# Reading a nanobody interface on an HI0074 family protein

The target is a nucleotidyltransferase substrate binding protein of the HI0074 family, from Bacillales, possibly just one domain of it. The site is a mostly helical surface with a short stretch of loop.

Target sequence: MEALTIKQQHFLRQYKDWLDQVVEALALVVQFYRDGHEEQGDGLLSETIAGFERFGEENMTMRIIFGQEEERAQEWEQFQQHIYIGQDIPSLTDPIEKIAYITKETLPAFQRWRTIVEATLSET

Starting nanobody: QVQLVESGGALVQPGGSLRLSCAASGFISSIRVLRWYRQAPGKEREWVAGIFVVADPTAYEDSVEGRFTISRDDARNTVYLQMNSLKPEDTAVYYCAAALKLPSGGTEDYWGQGTQVTVSS

The predicted pose of the binder on its target:
Amino acid sequence: MEALTIKQQHFLRQYKDWLDQVVEALALVVQFYRDGHEEQGDGLLSETIAGFERFGEENMTMRIIFGQEEERAQEWEQFQQHIYIGQDIPSLTDPIEKIAYITKETLPAFQRWRTIVEATLSET
Amino acid sequence: QVQLVESGGALVQPGGSLRLSCAASGFISSIRVLRWYRQAPGKEREWVAGIFVVADPTAYEDSVEGRFTISRDDARNTVYLQMNSLKPEDTAVYYCAAALKLPSGGTEDYWGQGTQVTVSS
Repeated sequence: MEALTIKQQHFLRQYKDWLDQVVEALALVVQFYRDGHEEQGDGLLSETIAGFERFGEENMTMRIIFGQEEERAQEWEQFQQHIYIGQDIPSLTDPIEKIAYITKETLPAFQRWRTIVEATLSET
Repeated sequence: QVQLVESGGALVQPGGSLRLSCAASGFISSIRVLRWYRQAPGKEREWVAGIFVVADPTAYEDSVEGRFTISRDDARNTVYLQMNSLKPEDTAVYYCAAALKLPSGGTEDYWGQGTQVTVSS
């Protein structure tokens, strides 16, 4: 991996800090659903997922950091599938179904991606 | 319009196994999630398992996790429910359901007619 510029390192640190907040937000979404606050859970989840819009394939810095090598680009694409899934979770009918997807698929995928981002930061 | 047809329901002994199938047809390109529900006599219909068509993430209701497996055959537009270690409390009519994403941003659900699973000695 080529060395990241200081600007790219700063971006990646901010991105990692934000991922930490997202992981905590997802846990709160699950708590809202368990407590019968489905509208609040849907709102927080939707806002959390929408925040990734600026970090998609249109973001040049994301592409430079994660899109250049095949293995890392594949890991990034796998993570982005869970963003797409997250966009659809509020539309599901049953809070039990929403909780199941978040706890068994979404949250683990975000935690796995955060680990990858942390490793990338350590390499700079 | 989407049509869903379940098959594979049967009478089985406790501890047995059974595989349900659900064939989807019609305008299936809008399907986002495929699910199995079940309804025992005198009870409300309950969600059992689901699978997203994107990347196939799966989820299960707690009482069936580890015993039931949902899977998909992309080429045949069919979703399966493999049921192992069956118990009398699994006795129900099992329904296949599809959630479609509408252009308006909402979701529309389509349901099959159901298939009976009976677990009894």

All structures are computed, and each change's effect is inferred from those predictions rather than measured. Numbering is sequential along each chain, without an antibody scheme.

Initially, the binder's CDR2 lies against target Ile85 and Tyr101, CDR1 forms salt bridges with target Asp88 and Glu97, and CDR3 meets target Ser91 and Thr93. Each round alters the parent, the best design so far.

## Round 1

Q: What do A55V in CDR2 and D109E in CDR3 do?

A: Predicted affinity falls sharply. In the parent, Ala55 rests on target Gln81 and Asp109 hydrogen-bonds to target Thr93. Both replacements are larger, but the variant cannot be placed reliably, so contacts offer no explanation.

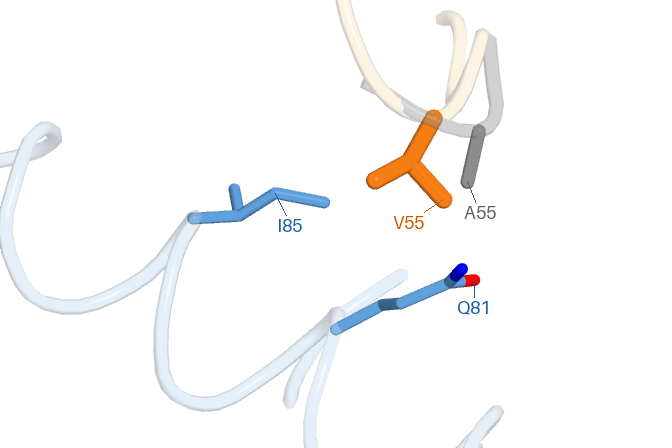
A55V near target Gln81 and Ile85, with the old side chain gray, the new one orange and target residues blue. Each close-up shows one of several predicted models, with close polar atoms joined by dashes; the text goes by what most predictions agree on, which may be fewer bonds.

## Round 2

Q: How about V33Y in CDR1 with G50S in CDR2?

A: The pair scores far below the parent. Binder Val33 touches target Leu92, and binder Gly50 makes a backbone hydrogen bond to target Tyr101. Added bulk may crowd either spot, though the variant's position is too uncertain to tell.

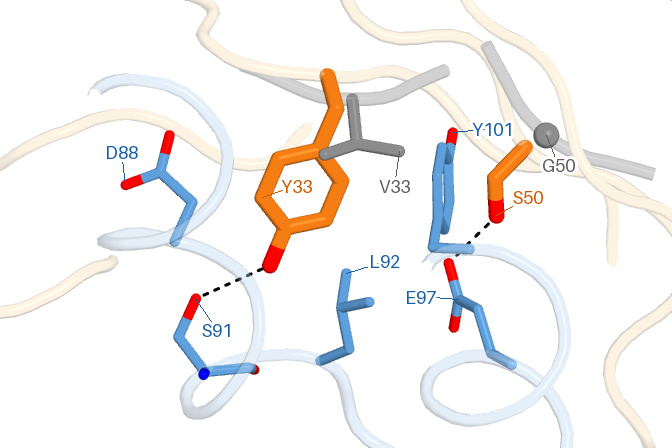
V33Y and G50S with target Asp88, Leu92, Glu97 and Tyr101.

## Round 3

Q: What follows from P57I in CDR2?

A: Predicted affinity rises, and this becomes the parent. Proline contacts target Ile85 and Glu105; isoleucine keeps both and adds His82 and Tyr101, probably because its branched hydrocarbon fills this surface better. Binder Asp62 gains a salt bridge to target Lys104, while binder Val54 leaves target Gln81.

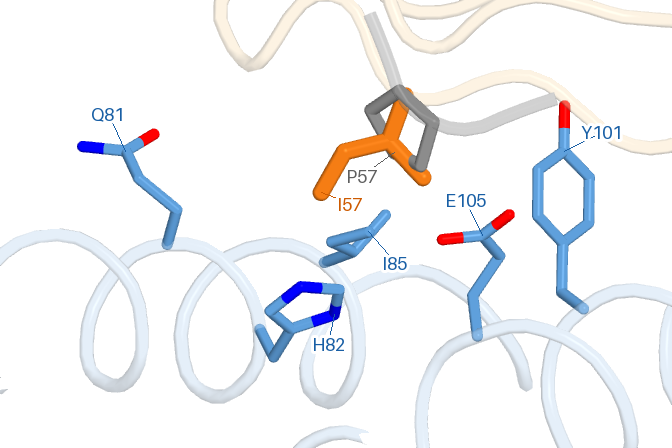
P57I among target His82, Ile85, Tyr101 and Glu105.

## Round 4

Q: How does F52L in CDR2 fare?

A: It is predicted to impair binding severely. The parent's Phe52 lies against target Ile85, Asp88, Ile89, Leu92 and Tyr101. Leucine is also hydrophobic yet yields no dependable complex, suggesting that this patch needs the broad aromatic ring.

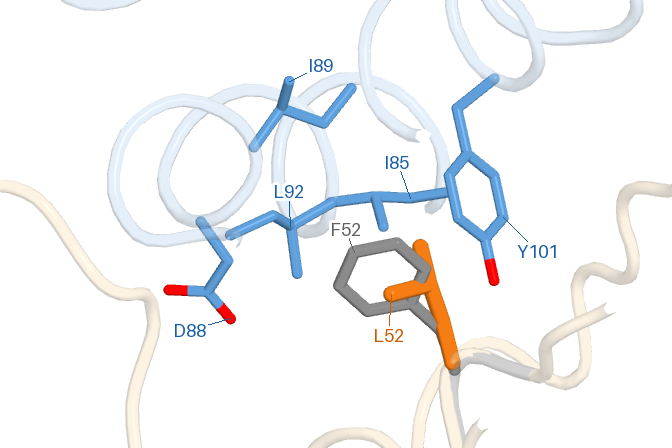
F52L overlaid on the parent's pose, with target Ile85, Ile89, Leu92 and Tyr101.

## Round 5

Q: What happens when D109I removes a charge from CDR3?

A: The variant scores level with the parent, which stays. Nonpolar contact replaces the hydrogen bond to target Thr93, and binder Tyr37 bonds to that threonine instead, perhaps compensating.

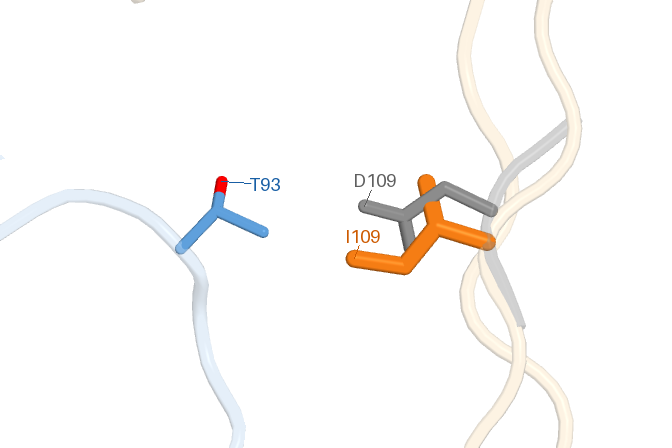
D109I beside target Thr93.

## Round 6

Q: And F52V with A55N, both in CDR2?

A: Predicted affinity drops steeply. The parent's ring on the target's Ile85 patch shrinks to valine, and its alanine by target Gln81 turns polar. No trustworthy arrangement emerges. Losing the ring could suffice, given round 4, but the changes are not separated here.

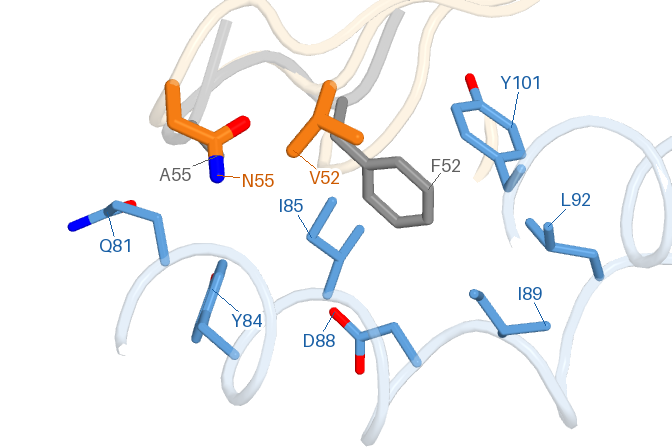
F52V and A55N overlaid on the parent's pose, with target Gln81, Ile85 and Tyr101.

## Round 7

Q: What comes of G50Y in CDR2 and T107Y in CDR3?

A: They score far below the parent. Binder Thr107 only grazes target Ser91, whereas the backbone of binder Gly50 bonds to target Tyr101. A ring may not fit at such a close approach, but without a reliable complex neither change can be singled out.

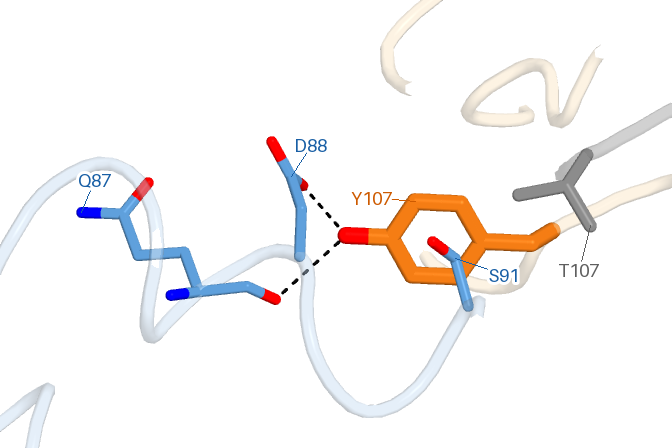
T107Y near target Gln87, Asp88 and Ser91.

## Round 8

Q: Does I57M, exchanging hydrophobic side chains, matter?

A: Yes, predicted affinity falls. Methionine retains target His82, Ile85 and Glu105 but loses Tyr101. Shape seems to count: a flexible, unbranched chain may fill this space less snugly.

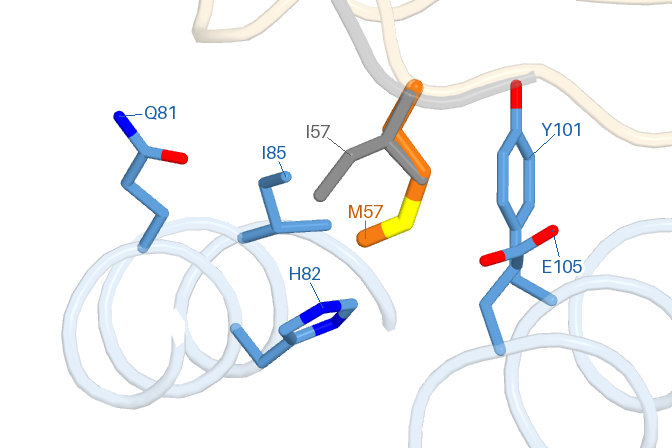
I57M among target His82, Ile85, Tyr101 and Glu105.

## Round 9

Q: What do adjacent prolines, I57P and T58P, do in CDR2?

A: They are predicted to impair binding greatly. Binder Ile57 gives way to the residue it outperformed, while binder Thr58, which only brushes target Tyr101 and Glu105, acquires a constrained backbone. The binder's placement becomes uncertain, so the new contacts are unknown.

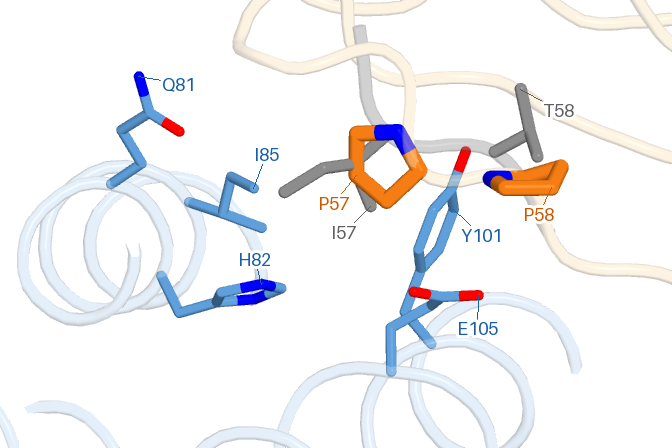
I57P and T58P with target His82, Ile85, Tyr101 and Glu105.

## Round 10

Q: Suppose T58P comes with I57S instead?

A: This scores far below the parent. Of isoleucine's target partners, serine keeps only Glu105, and binder Asp62 loses its bridge to target Lys104. Binder Pro58 is as peripheral as the threonine. Lost hydrophobic packing is a plausible cause, though proline may contribute.

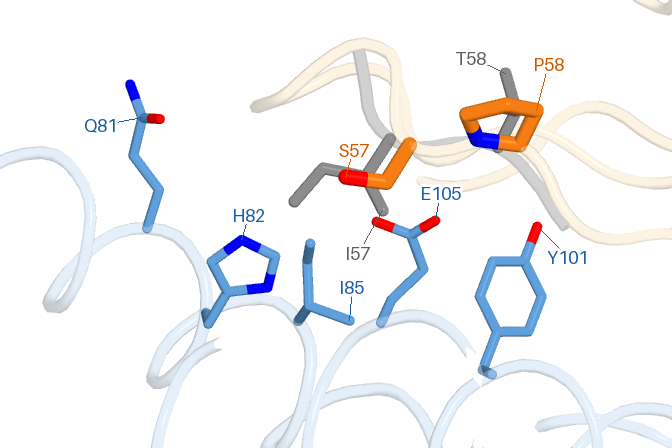
I57S and T58P with target His82, Ile85, Tyr101 and Glu105.

## Round 11

Q: How do R35G in CDR1 and D109Y in CDR3 fare?

A: They are predicted to improve binding, and both carry forward. Glycine gives up arginine's salt bridge to target Glu97 and hydrogen bond to target Thr93, but binder Tyr37, in the framework, now bonds to both. Binder Tyr109 leans on target Thr93, where aspartate made a hydrogen bond. Neither change can claim the gain alone.

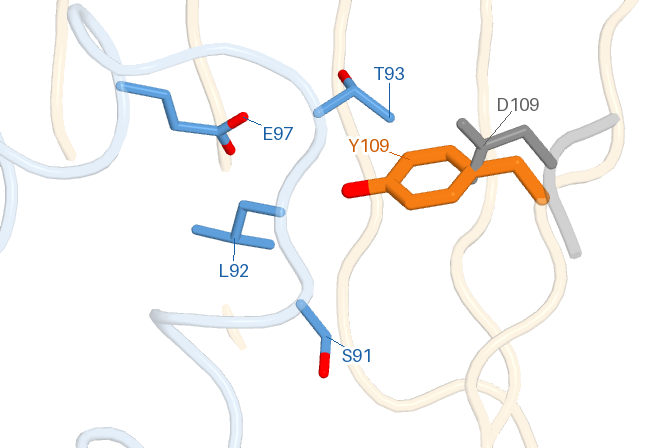
D109Y near target Ser91, Leu92, Thr93 and Glu97.

## Round 12

Q: What about G35R together with A55G?

A: Predicted affinity rises, making this the parent. Glycine at 35 has no lasting contact, whereas arginine recovers target Thr93 and Glu97. Binder position 55 skims target Gln81 either way, but nearby Val54 and Ile57 gain contact with target Ile85 and Gln81, respectively. The restored charge pair, a more pliable CDR2, or both could be responsible.

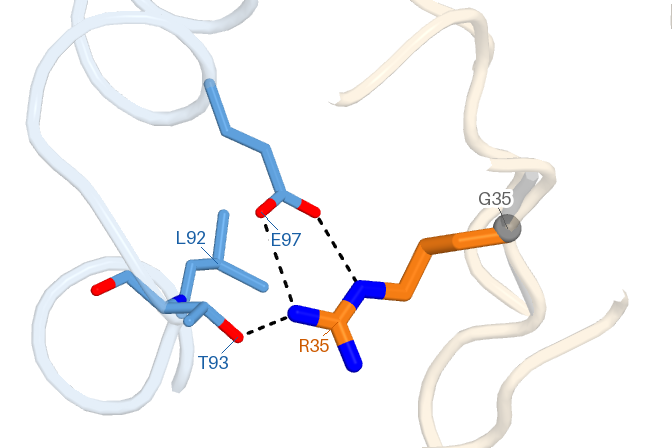
G35R near target Leu92, Thr93 and Glu97.

## Round 13

Q: Where do R35N in CDR1 and A59M in CDR2 lead?

A: Predicted affinity falls a long way. Asparagine cannot form arginine's salt bridge with target Glu97, and methionine may be too large where alanine meets target Ala100 and Tyr101. There is no credible complex to distinguish these explanations.

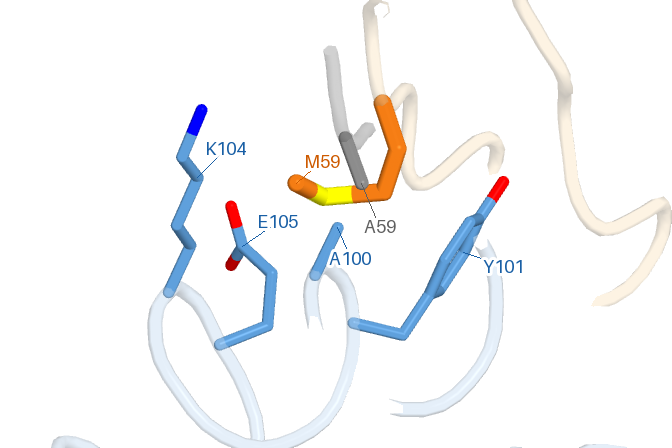
A59M near target Ala100, Tyr101, Lys104 and Glu105.

## Round 14

Q: What is the effect of I57S with Y109D?

A: The variant scores far below the parent. Serine trades isoleucine's broad packing for a hydrogen bond to target Glu105. Aspartate bonds to target Thr93, replacing tyrosine's bond to the backbone of target Ser91. The new polar contacts apparently fail to repay what is lost.

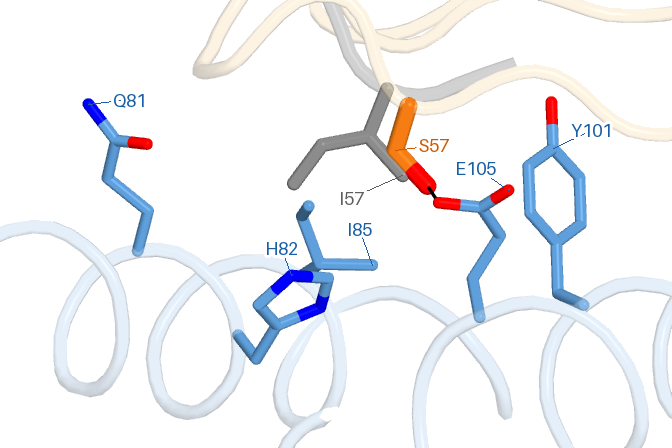
I57S among target Gln81, His82, Ile85, Tyr101 and Glu105.

## Round 15

Q: Does R32M in CDR1 matter?

A: Predicted affinity is about unchanged, and the parent stays. Methionine rests against target Asp88 in place of arginine's salt bridge, and binder Tyr37 loses its bond to target Glu97. Perhaps the bridge adds little once the cost of shedding water is paid.

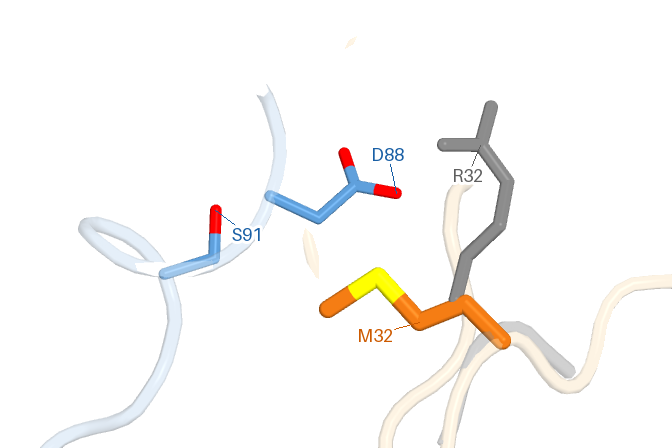
R32M beside target Asp88 and Ser91.

## Round 16

Q: What does I57P do on its own?

A: It is predicted to impair binding heavily. Proline keeps target Ile85 and Glu105 but loses Gln81, His82 and Tyr101, and binder Val54 comes off target Tyr84 and Ile85. This isolates isoleucine's value, in agreement with round 3.

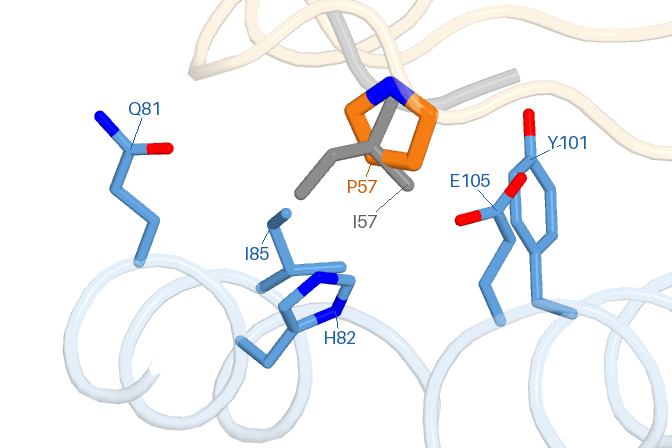
I57P among target Gln81, His82, Ile85, Tyr101 and Glu105.

## Round 17

Q: How do G50V and I51V in CDR2 turn out?

A: They score far below the parent. Both original residues hydrogen-bond to target Tyr101 through their backbones, and the variant finds no convincing placement. A side chain at 50 may obstruct that approach, as suspected in rounds 2 and 7, though it is never tested alone.

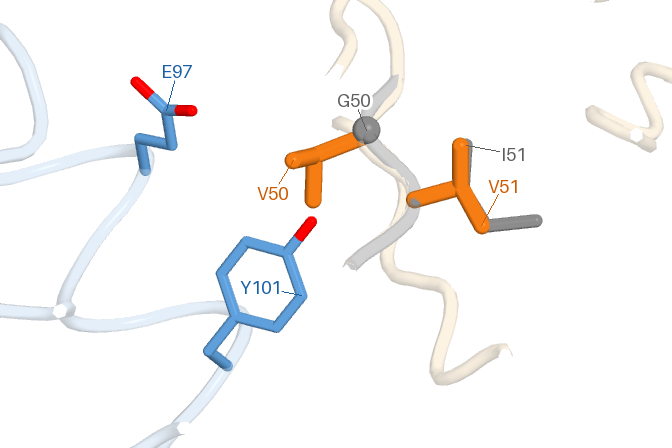
G50V and I51V overlaid on the parent's pose, with target Glu97 and Tyr101.

## What the target asks of a binder

The best design comes from round 12. It carries A55G, P57I and D109Y, scores far above the start, and has a confidently predicted interface.

Final nanobody: QVQLVESGGALVQPGGSLRLSCAASGFISSIRVLRWYRQAPGKEREWVAGIFVVGDITAYEDSVEGRFTISRDDARNTVYLQMNSLKPEDTAVYYCAAALKLPSGGTEYYWGQGTQVTVSS

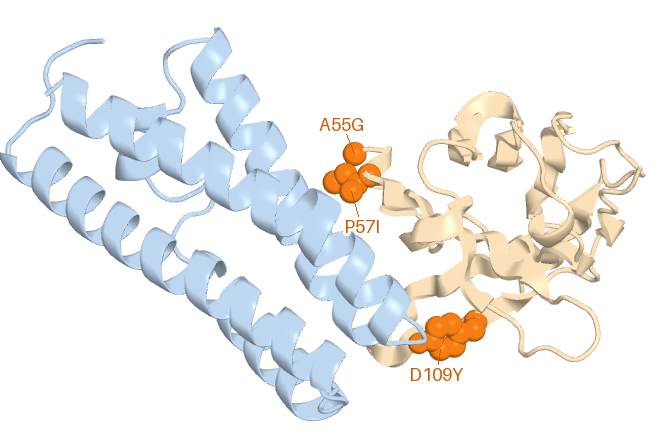
The final complex, with the target pale blue, the binder pale orange and side chains that differ from the start as orange spheres.

The predictions favor a hydrophobic CDR2 against target Ile85 and Tyr101. The clearest evidence is for aromatic Phe52 and branched Ile57 in the binder. Less directly, they favor small residues at binder positions 50, 55 and 59, with the backbone of Gly50 and Ile51 bonded to target Tyr101.

Around that core, the favored design sets Arg35 and Tyr37 against target Thr93 and Glu97, and Asp62 and Glu65 against target Lys104. Its Tyr109 reaches the backbone of target Ser91, although that benefit is never isolated. Charge appears optional at binder positions 32 and 109.

The predictions argue against shrinking binder Phe52 or replacing Ile57 with proline, methionine or, probably, serine. On the weaker evidence of paired changes, they also favor avoiding proline at 58 and added bulk at 50, 55 or 59.